# Substitutions in a minibinder against RNA 2',3'-cyclic phosphodiesterase

The target was RNA 2',3'-cyclic phosphodiesterase from Eubacteriales.

Target sequence: MRVFFAIELEEEIKDYLFSMQQKLRKICNGGNFTHKDNFHLTLRFMGEQSEEQLLSLKNALTAAASEAQSFELRLWGLGAFNKGSKKIIWTGLEKSKELQGLYQSLETALEQEGYPREERSYSPHITLARETRLESGFLETGIIPVERLSVRVASISLMESARVNNRLCYQAVHKEAFRF

Starting binder sequence: QSKIEILDFMIEIIREHAQENFSPEALKKFYKFYDAFRKAKTYEDKRAIIREILRIFYGYEDGGNGVFYRSSQ

Backbone model:
């Protein structure tokens, strides 16, 4: 089972991201645009995991969630990662101590379950498109504004990534709400 | 969607942003580039005008790395 830890997004946020994505489609050459139902904020990708390993991941999820309190994030801008000649296009999130704290709690809980810490810095983002081409600088200049909508974070989820009828679908297999 | 059609969408998105955010002086200067864009016939000429607009009005130069700063809006 391919799994990852994420913050799921409310429908209002998904609706907004979809409207922005439709504008991006007009100026991108090709690519795979994230299905509206699949918009999310990744905390940690885990890859392929066995059923036995899922128990350890659920333990880590519970431990990290028990240390967290609810908080808000704000959407912040557009950007891209380069992958060879193609790009991954995303919207960002305003810097948040609470999000960094949650990420570190999850990493600590995973380490207690025998998973090595992620070596790369955590760069929070919501992917809008992959495998696309876009004129350099167009996103970085702020020509396409992003509303600083509030994203409520009150839970974390263990998500399954699976293909259903040749469509990539993300569904929570376990979810932990914050106590407060 | 053709390469030229993509640039035509880009210039209109830039024009919307310019109308909302540029001073009257900057907007007058921008419309000289916009008119040149509309007269241009080839992908290469249209793209060069987009690159100049990004450089002159937004301070962006080609050759960015894999790390991009976020919008400051």
């Amino acid at each position: 089972m391919r799994v990852f830890f994420a913050i799921e997004l409310e429908e209002e946020i998904k609706d907004y991201l979809f409207s922005m994505q439709q504008k991006l489609r007009k100026i991108c050459n090709g690519g795979n645009f994230t299905h509206k139902d699949n918009f999310h904020l990744t905390l940690r990708f885990m890859g392929e995991q066995s059923e036995e390993q899922l128990l350890s991941l659920k333990n880590a999820l519970t431990a990290a969630a028990s240390e967290a309190q609810s908080f808000e994030l704000r959407l912040w801008g557009l950007g891209a990662f380069n992958k060879g000649s193609k790009k991954i296009i995303w919207t960002g999130l305003e810097k948040s101590k609470e999000l960094q704290g949650l990420y570190q709690s999850l990493e600590t809980a995973l380490e207690q379950e025998g998973y090595p810490r992620e070596e790369r810095s955590y760069s929070p983002h919501i992917t809008l498109a992959r495998e696309t081409r876009l004129e350099s600088g167009f996103l970085e200049t702020g020509i396409i504004p992003v509303e600083r909508l509030s994203v409520r974070v009150a839970s974390i989820s263990l998500m399954e990534s699976a293909r259903v009828n040749n469509r990539l679908c993300y569904q929570a297999v376990h979810k932990e709400a914050f106590r407060f | 969607q053709s390469k030229i059609e993509i640039l035509d969408f880009m210039i209109e998105i830039i024009r919307e942003h310019a109308q909302e955010n540029f001073s009257p002086e900057a907007l007058k200067k921008f419309y000289k580039f916009y008119d040149a864009f509309r007269k241009a016939k080839t992908y290469e000429d249209k793209r060069a005008i987009i690159r100049e607009i990004l450089r002159i009005f937004y301070g962006y130069e080609d050759g960015g790395n894999g790390v991009f700063y976020r919008s400051s809006q």

All structures and effects on binding described here were predicted computationally rather than measured.

## I14→V/Q73→F

As a variant of the starting design, which served as the first baseline, I14→V/Q73→F was predicted to be an equally effective binder. In helix 1, the smaller valine retained the isoleucine's contacts with target F138 and I143. The binder settled differently, and its C-terminal residue, previously without a stable partner, formed a hydrogen bond through its backbone to target R130. Neither substitution was kept.

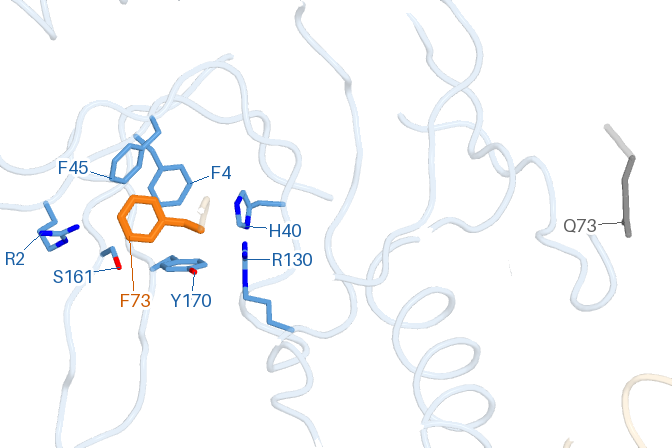
Q73→F near target R130, H40 and F45, with the old binder laid onto the new pose, the old side chain gray, the new one orange and target residues blue. Here and below, any dashes link polar atoms that lie close in one sampled model; the text counts only contacts that most of the models share.

## H17→M/R70→G

The H17→M/R70→G variant probably bound far worse, according to the prediction, and was discarded. H17, in helix 1, had rested against target I143; methionine kept this contact and also reached P145 as the binder moved. Loop position 70 had no persistent target contact with either residue. These contacts did not explain the loss.

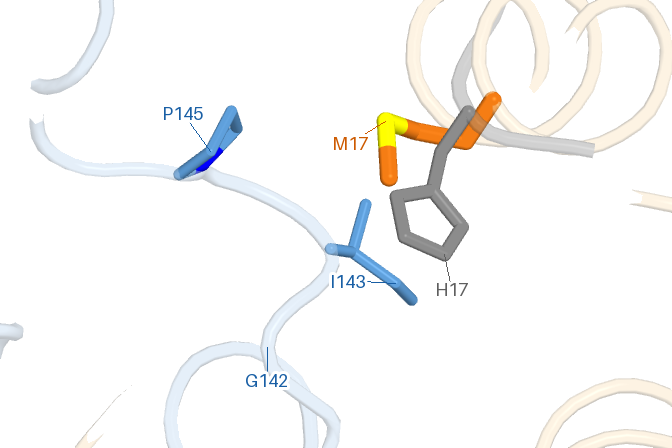
H17→M beside target G142, I143 and P145.

## Y58→K/S71→T

Adding Y58→K/S71→T was expected to make binding no different. Y58, in helix 3, had lain against target T141 and I143, whereas neither the lysine nor loop residue 71 engaged the target. The binder repositioned, losing the I13 contacts with target K23 and F138 and the R51 hydrogen bond to target S136. However, binder L54 now met F138 and binder F57 took over T141 and I143, which may have compensated. The baseline was unchanged.

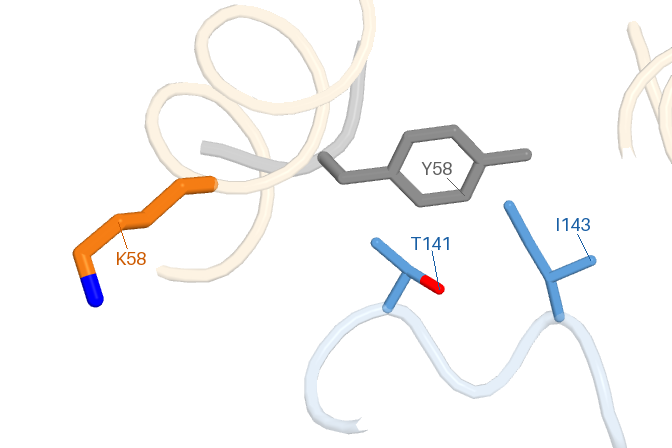
Y58→K beside target T141 and I143.

## I13→V/E16→W

The I13→V/E16→W change was predicted to hurt binding severely and was rejected. In helix 1, I13 had touched target K23 and F138, while E16 only grazed K23. The mutant could not be placed reliably on the target, so its contacts were unknown. Shortening a hydrophobic contact residue or replacing an acid near a lysine with a bulky ring could each have been responsible.

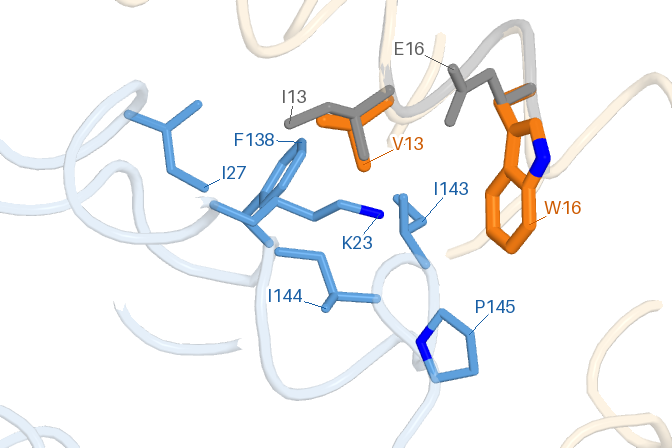
I13→V/E16→W laid onto the earlier design's pose, near target K23, I27, F138 and I143.

## F57→L/Y58→L

As a variant of the baseline, F57→L/Y58→L was a stronger predicted binder, and it became the new baseline. F57 had made no lasting contact, but L57 reached target T141. L58 kept the tyrosine's contact with T141 and exchanged I143 for G137 and E140.

The accompanying rearrangement brought binder L54 onto target F138, although I13 lost F138, and R51 and Y60 lost their interactions with target S136. Smaller aliphatic side chains may have let helix 3 fit this stretch of the target better, but the contribution of each leucine could not be separated.

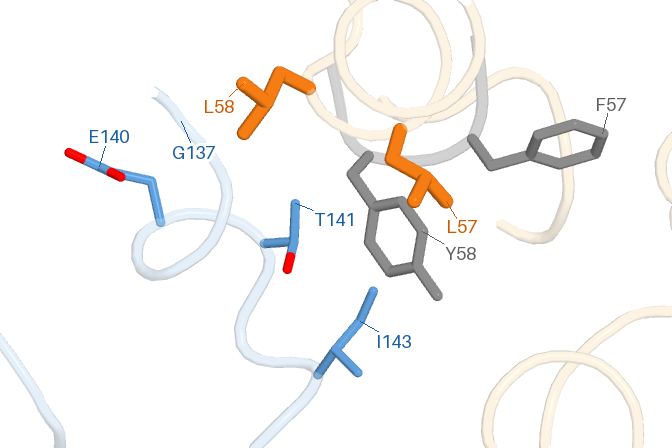
F57→L/Y58→L beside target G137, E140, T141 and I143.

## M10→L/L54→W

The M10→L/L54→W variant probably bound far worse, as modelled, and was dropped. M10, in helix 1, had spanned target I27, E135 and F138, and L54 had met F138 from helix 3. No dependable binding arrangement emerged for the mutant. Both substitutions altered the packing around the same aromatic ring, where a branched leucine might lack methionine's reach and tryptophan might be too large.

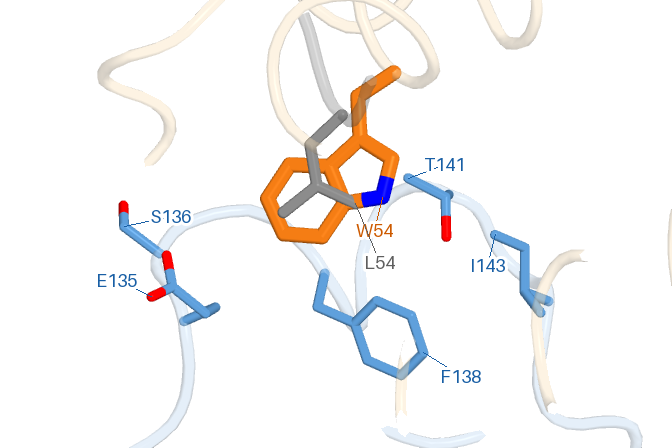
L54→W near target E135, S136, F138, T141 and I143.

## F9→N/I13→M

Adding F9→N/I13→M was expected to make binding tighter, and both helix 1 substitutions were carried into the baseline. F9 had leaned against target K26; asparagine preserved that contact and added a hydrogen bond to the K26 backbone. I13 had touched only target K23, whereas M13 also reached K26, I27, F138 and I144.

The long, flexible methionine appeared well suited to a surface formed by hydrophobic residues and the aliphatic portions of lysines. Either this packing or the new hydrogen bond could have supplied the gain.

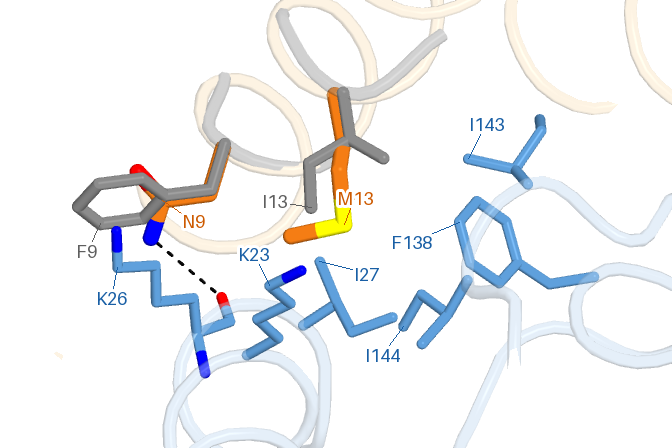
F9→N/I13→M beside target K23, K26, I27, F138 and I144.

## G59→K/E61→K

The G59→K/E61→K change was computed to be neutral for binding and was not retained. Neither loop residue had engaged the target consistently. K59 remained free, and K61 only brushed target E140, T141 and G142. Positive charge near E140 thus brought no evident benefit.

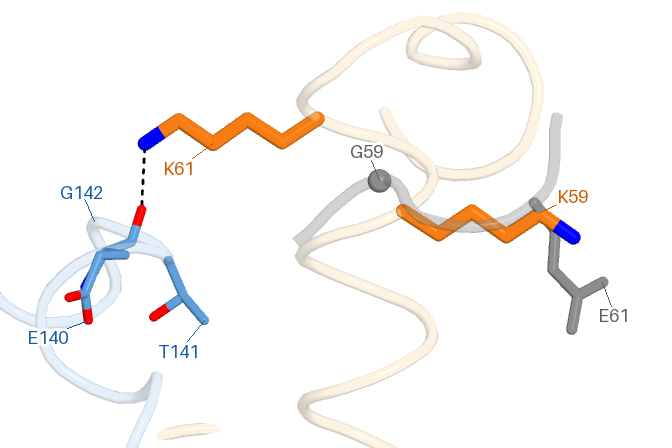
G59→K/E61→K near target E140, T141 and G142, with the old binder laid onto the new pose.

## Q1→A/M13→Q

As a variant of the baseline, Q1→A/M13→Q was predicted to be a weaker binder and was set aside. Alanine lost the contact between the N-terminal glutamine and target K26. Q13 formed a hydrogen bond to the backbone of target K23 but gave up methionine's extensive packing, plausibly a poor exchange on a largely nonpolar surface.

Helix 3 also moved: L54 slid from target F138 to G137, L58 went from G137 to I143, and L57 left T141, while R51 regained its hydrogen bond to target S136.

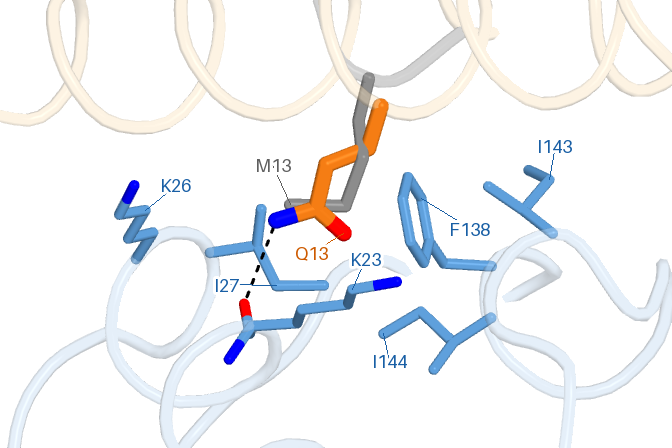
M13→Q beside target K23, K26, I27, F138 and I144.

## Q1→D/M10→Y

The modelled Q1→D/M10→Y variant probably bound worse, so the baseline stood. Aspartate did not maintain the contact with target K26, despite its opposite charge. Y10 kept target I27 and F138, traded E135 for I143, and formed hydrogen bonds to T141 and the F138 backbone.

In the altered arrangement, binder Y43 and R51 hydrogen-bonded to target E135 and S136, respectively, and binder I50 met F138. However, L57 lost T141 and L58 lost G137 and E140. The bulky tyrosine may have displaced helix 3 at a cost the added hydrogen bonds did not recover.

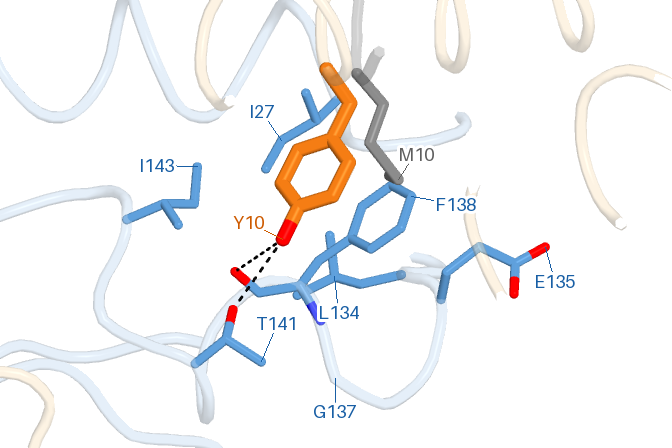
M10→Y among target I27, E135, F138, T141 and I143.

## Q1→M/E61→K

Adding Q1→M/E61→K was expected to leave binding about the same, and the pair was not adopted. Methionine lay against target K26 as glutamine had, suggesting that the glutamine amide was dispensable. At the previously unengaged loop position 61, lysine now contacted target E140 and T141, again without apparent benefit.

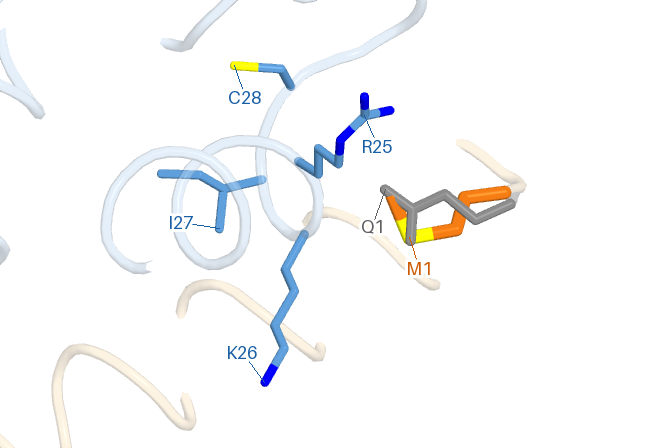
Q1→M beside target R25, K26, I27 and C28.

## N9→D/H17→L

The N9→D/H17→L change hurt predicted binding greatly and was rejected. In a changed binding orientation, D9 still touched target K26 but lacked the backbone hydrogen bond, consistent with a carboxylate being unable to donate one as the asparagine amide could. L17 kept the histidine's contact with target I143. Both aliphatic replacements of H17 had now appeared in much poorer mutants, although neither was tested alone.

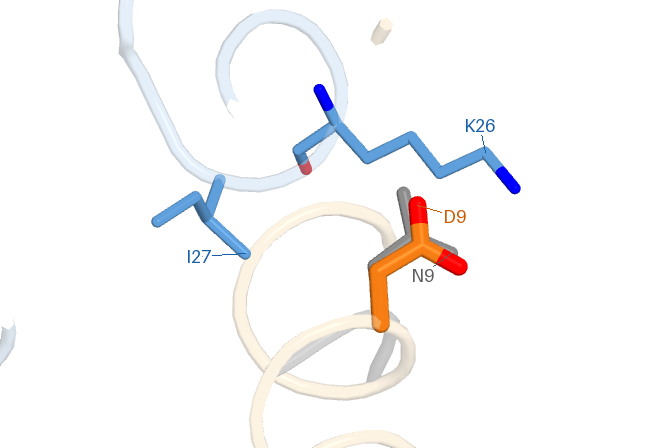
N9→D beside target K26 and I27.

## Q1→R/L54→N

As a variant of the baseline, Q1→R/L54→N was a far weaker predicted binder and was discarded. Arginine retained the contact with target K26, though it brought positive charge to a basic patch. N54 left target F138 for T141, removing a hydrophobic partner from the ring.

The rest of this region slipped as well: L57 lost T141, L58 exchanged G137 and E140 for I143, and binder Y60 met G137. L54 may therefore have helped seat helix 3, although the arginine could also have contributed to the loss.

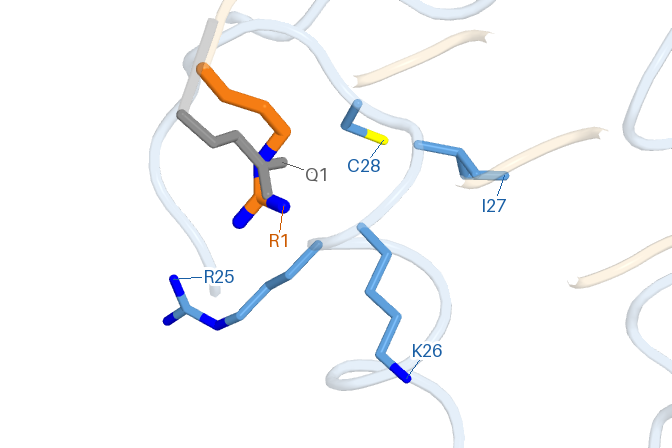
Q1→R beside target R25, K26, I27 and C28.

## M13→F/L58→T

The M13→F/L58→T variant probably bound far worse, by prediction, and was not kept. F13 retained target K23 and I144 and gained I143, but lost K26, I27 and F138. T58 kept target E140 and T141, while G137 passed to binder Y60 as the complex adjusted. The rigid ring may have been unable to follow the surface that methionine fitted. Threonine, which is less favorable in helices than leucine, may have added to the cost.

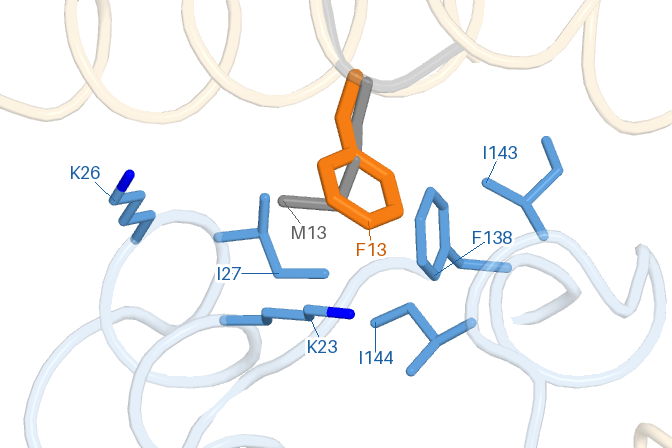
M13→F among target K23, K26, I27, F138, I143 and I144.

## K3→S/L58→N

The K3→S/L58→N change was predicted to be neutral for binding, leaving the baseline in place. In helix 1, both lysine and serine at position 3 only skimmed target N29. N58 replaced the leucine's contacts with target G137, E140 and T141 with a hydrogen bond to the G137 backbone. As with the earlier lysine, this suggested that position 58 could tolerate a polar residue.

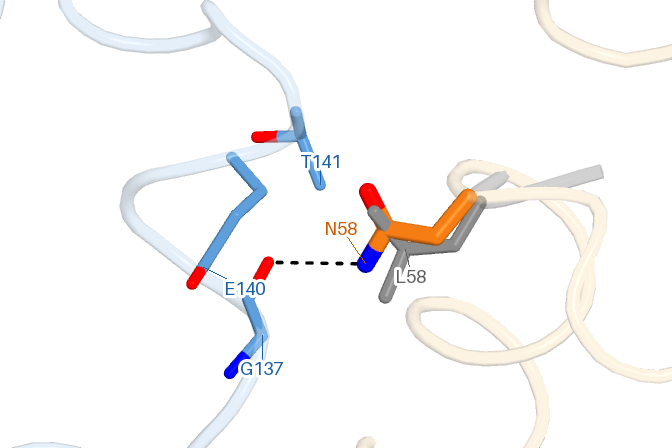
L58→N beside target G137, E140 and T141.

## The resulting design and the preferences of the target

The best design carried F9→N/I13→M/F57→L/Y58→L. It was predicted to bind far better than the starting design, with a confidently modelled interface.

Final binder sequence: QSKIEILDNMIEMIREHAQENFSPEALKKFYKFYDAFRKAKTYEDKRAIIREILRILLGYEDGGNGVFYRSSQ

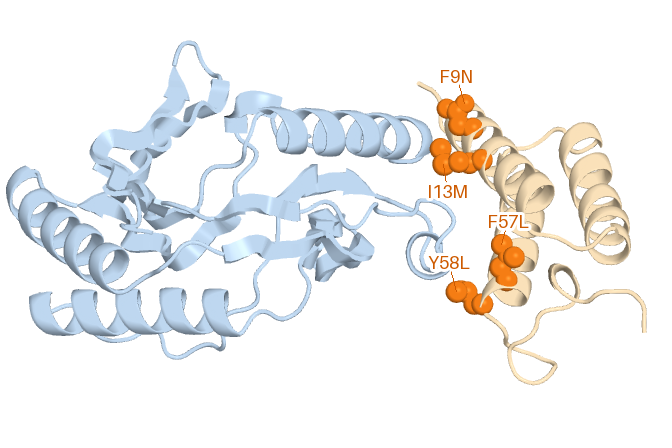
The whole final complex, with the target pale blue, the binder pale orange and the side chains that differ from the start shown as orange spheres.

The predictions favored aliphatic side chains gathered around target F138, with methionines at binder positions 10 and 13, isoleucine or valine at 14, and leucine at 54. Toward target K26, they favored asparagine at 9, able to hydrogen-bond to the backbone, and a long, uncharged residue at 1. Binder H17 against target I143 appeared worth preserving, as did L57 against T141, while position 58 accepted leucine or asparagine. Binder I6 contacted target I27 and N29, and R47 and R51 formed salt bridges with target E135, but these were never varied.

Because substitutions were made in pairs, individual preferences remained inferences. The predictions argued against aromatic residues at 10, 13 and 54, leucine at 10, valine or glutamine at 13, asparagine at 54, aspartate at 9, aliphatic replacements of H17, and short or charged residues at 1. Added loop contacts brought no predicted gain, and new hydrogen bonds did not rescue mutants in which the packing around F138 had been disturbed.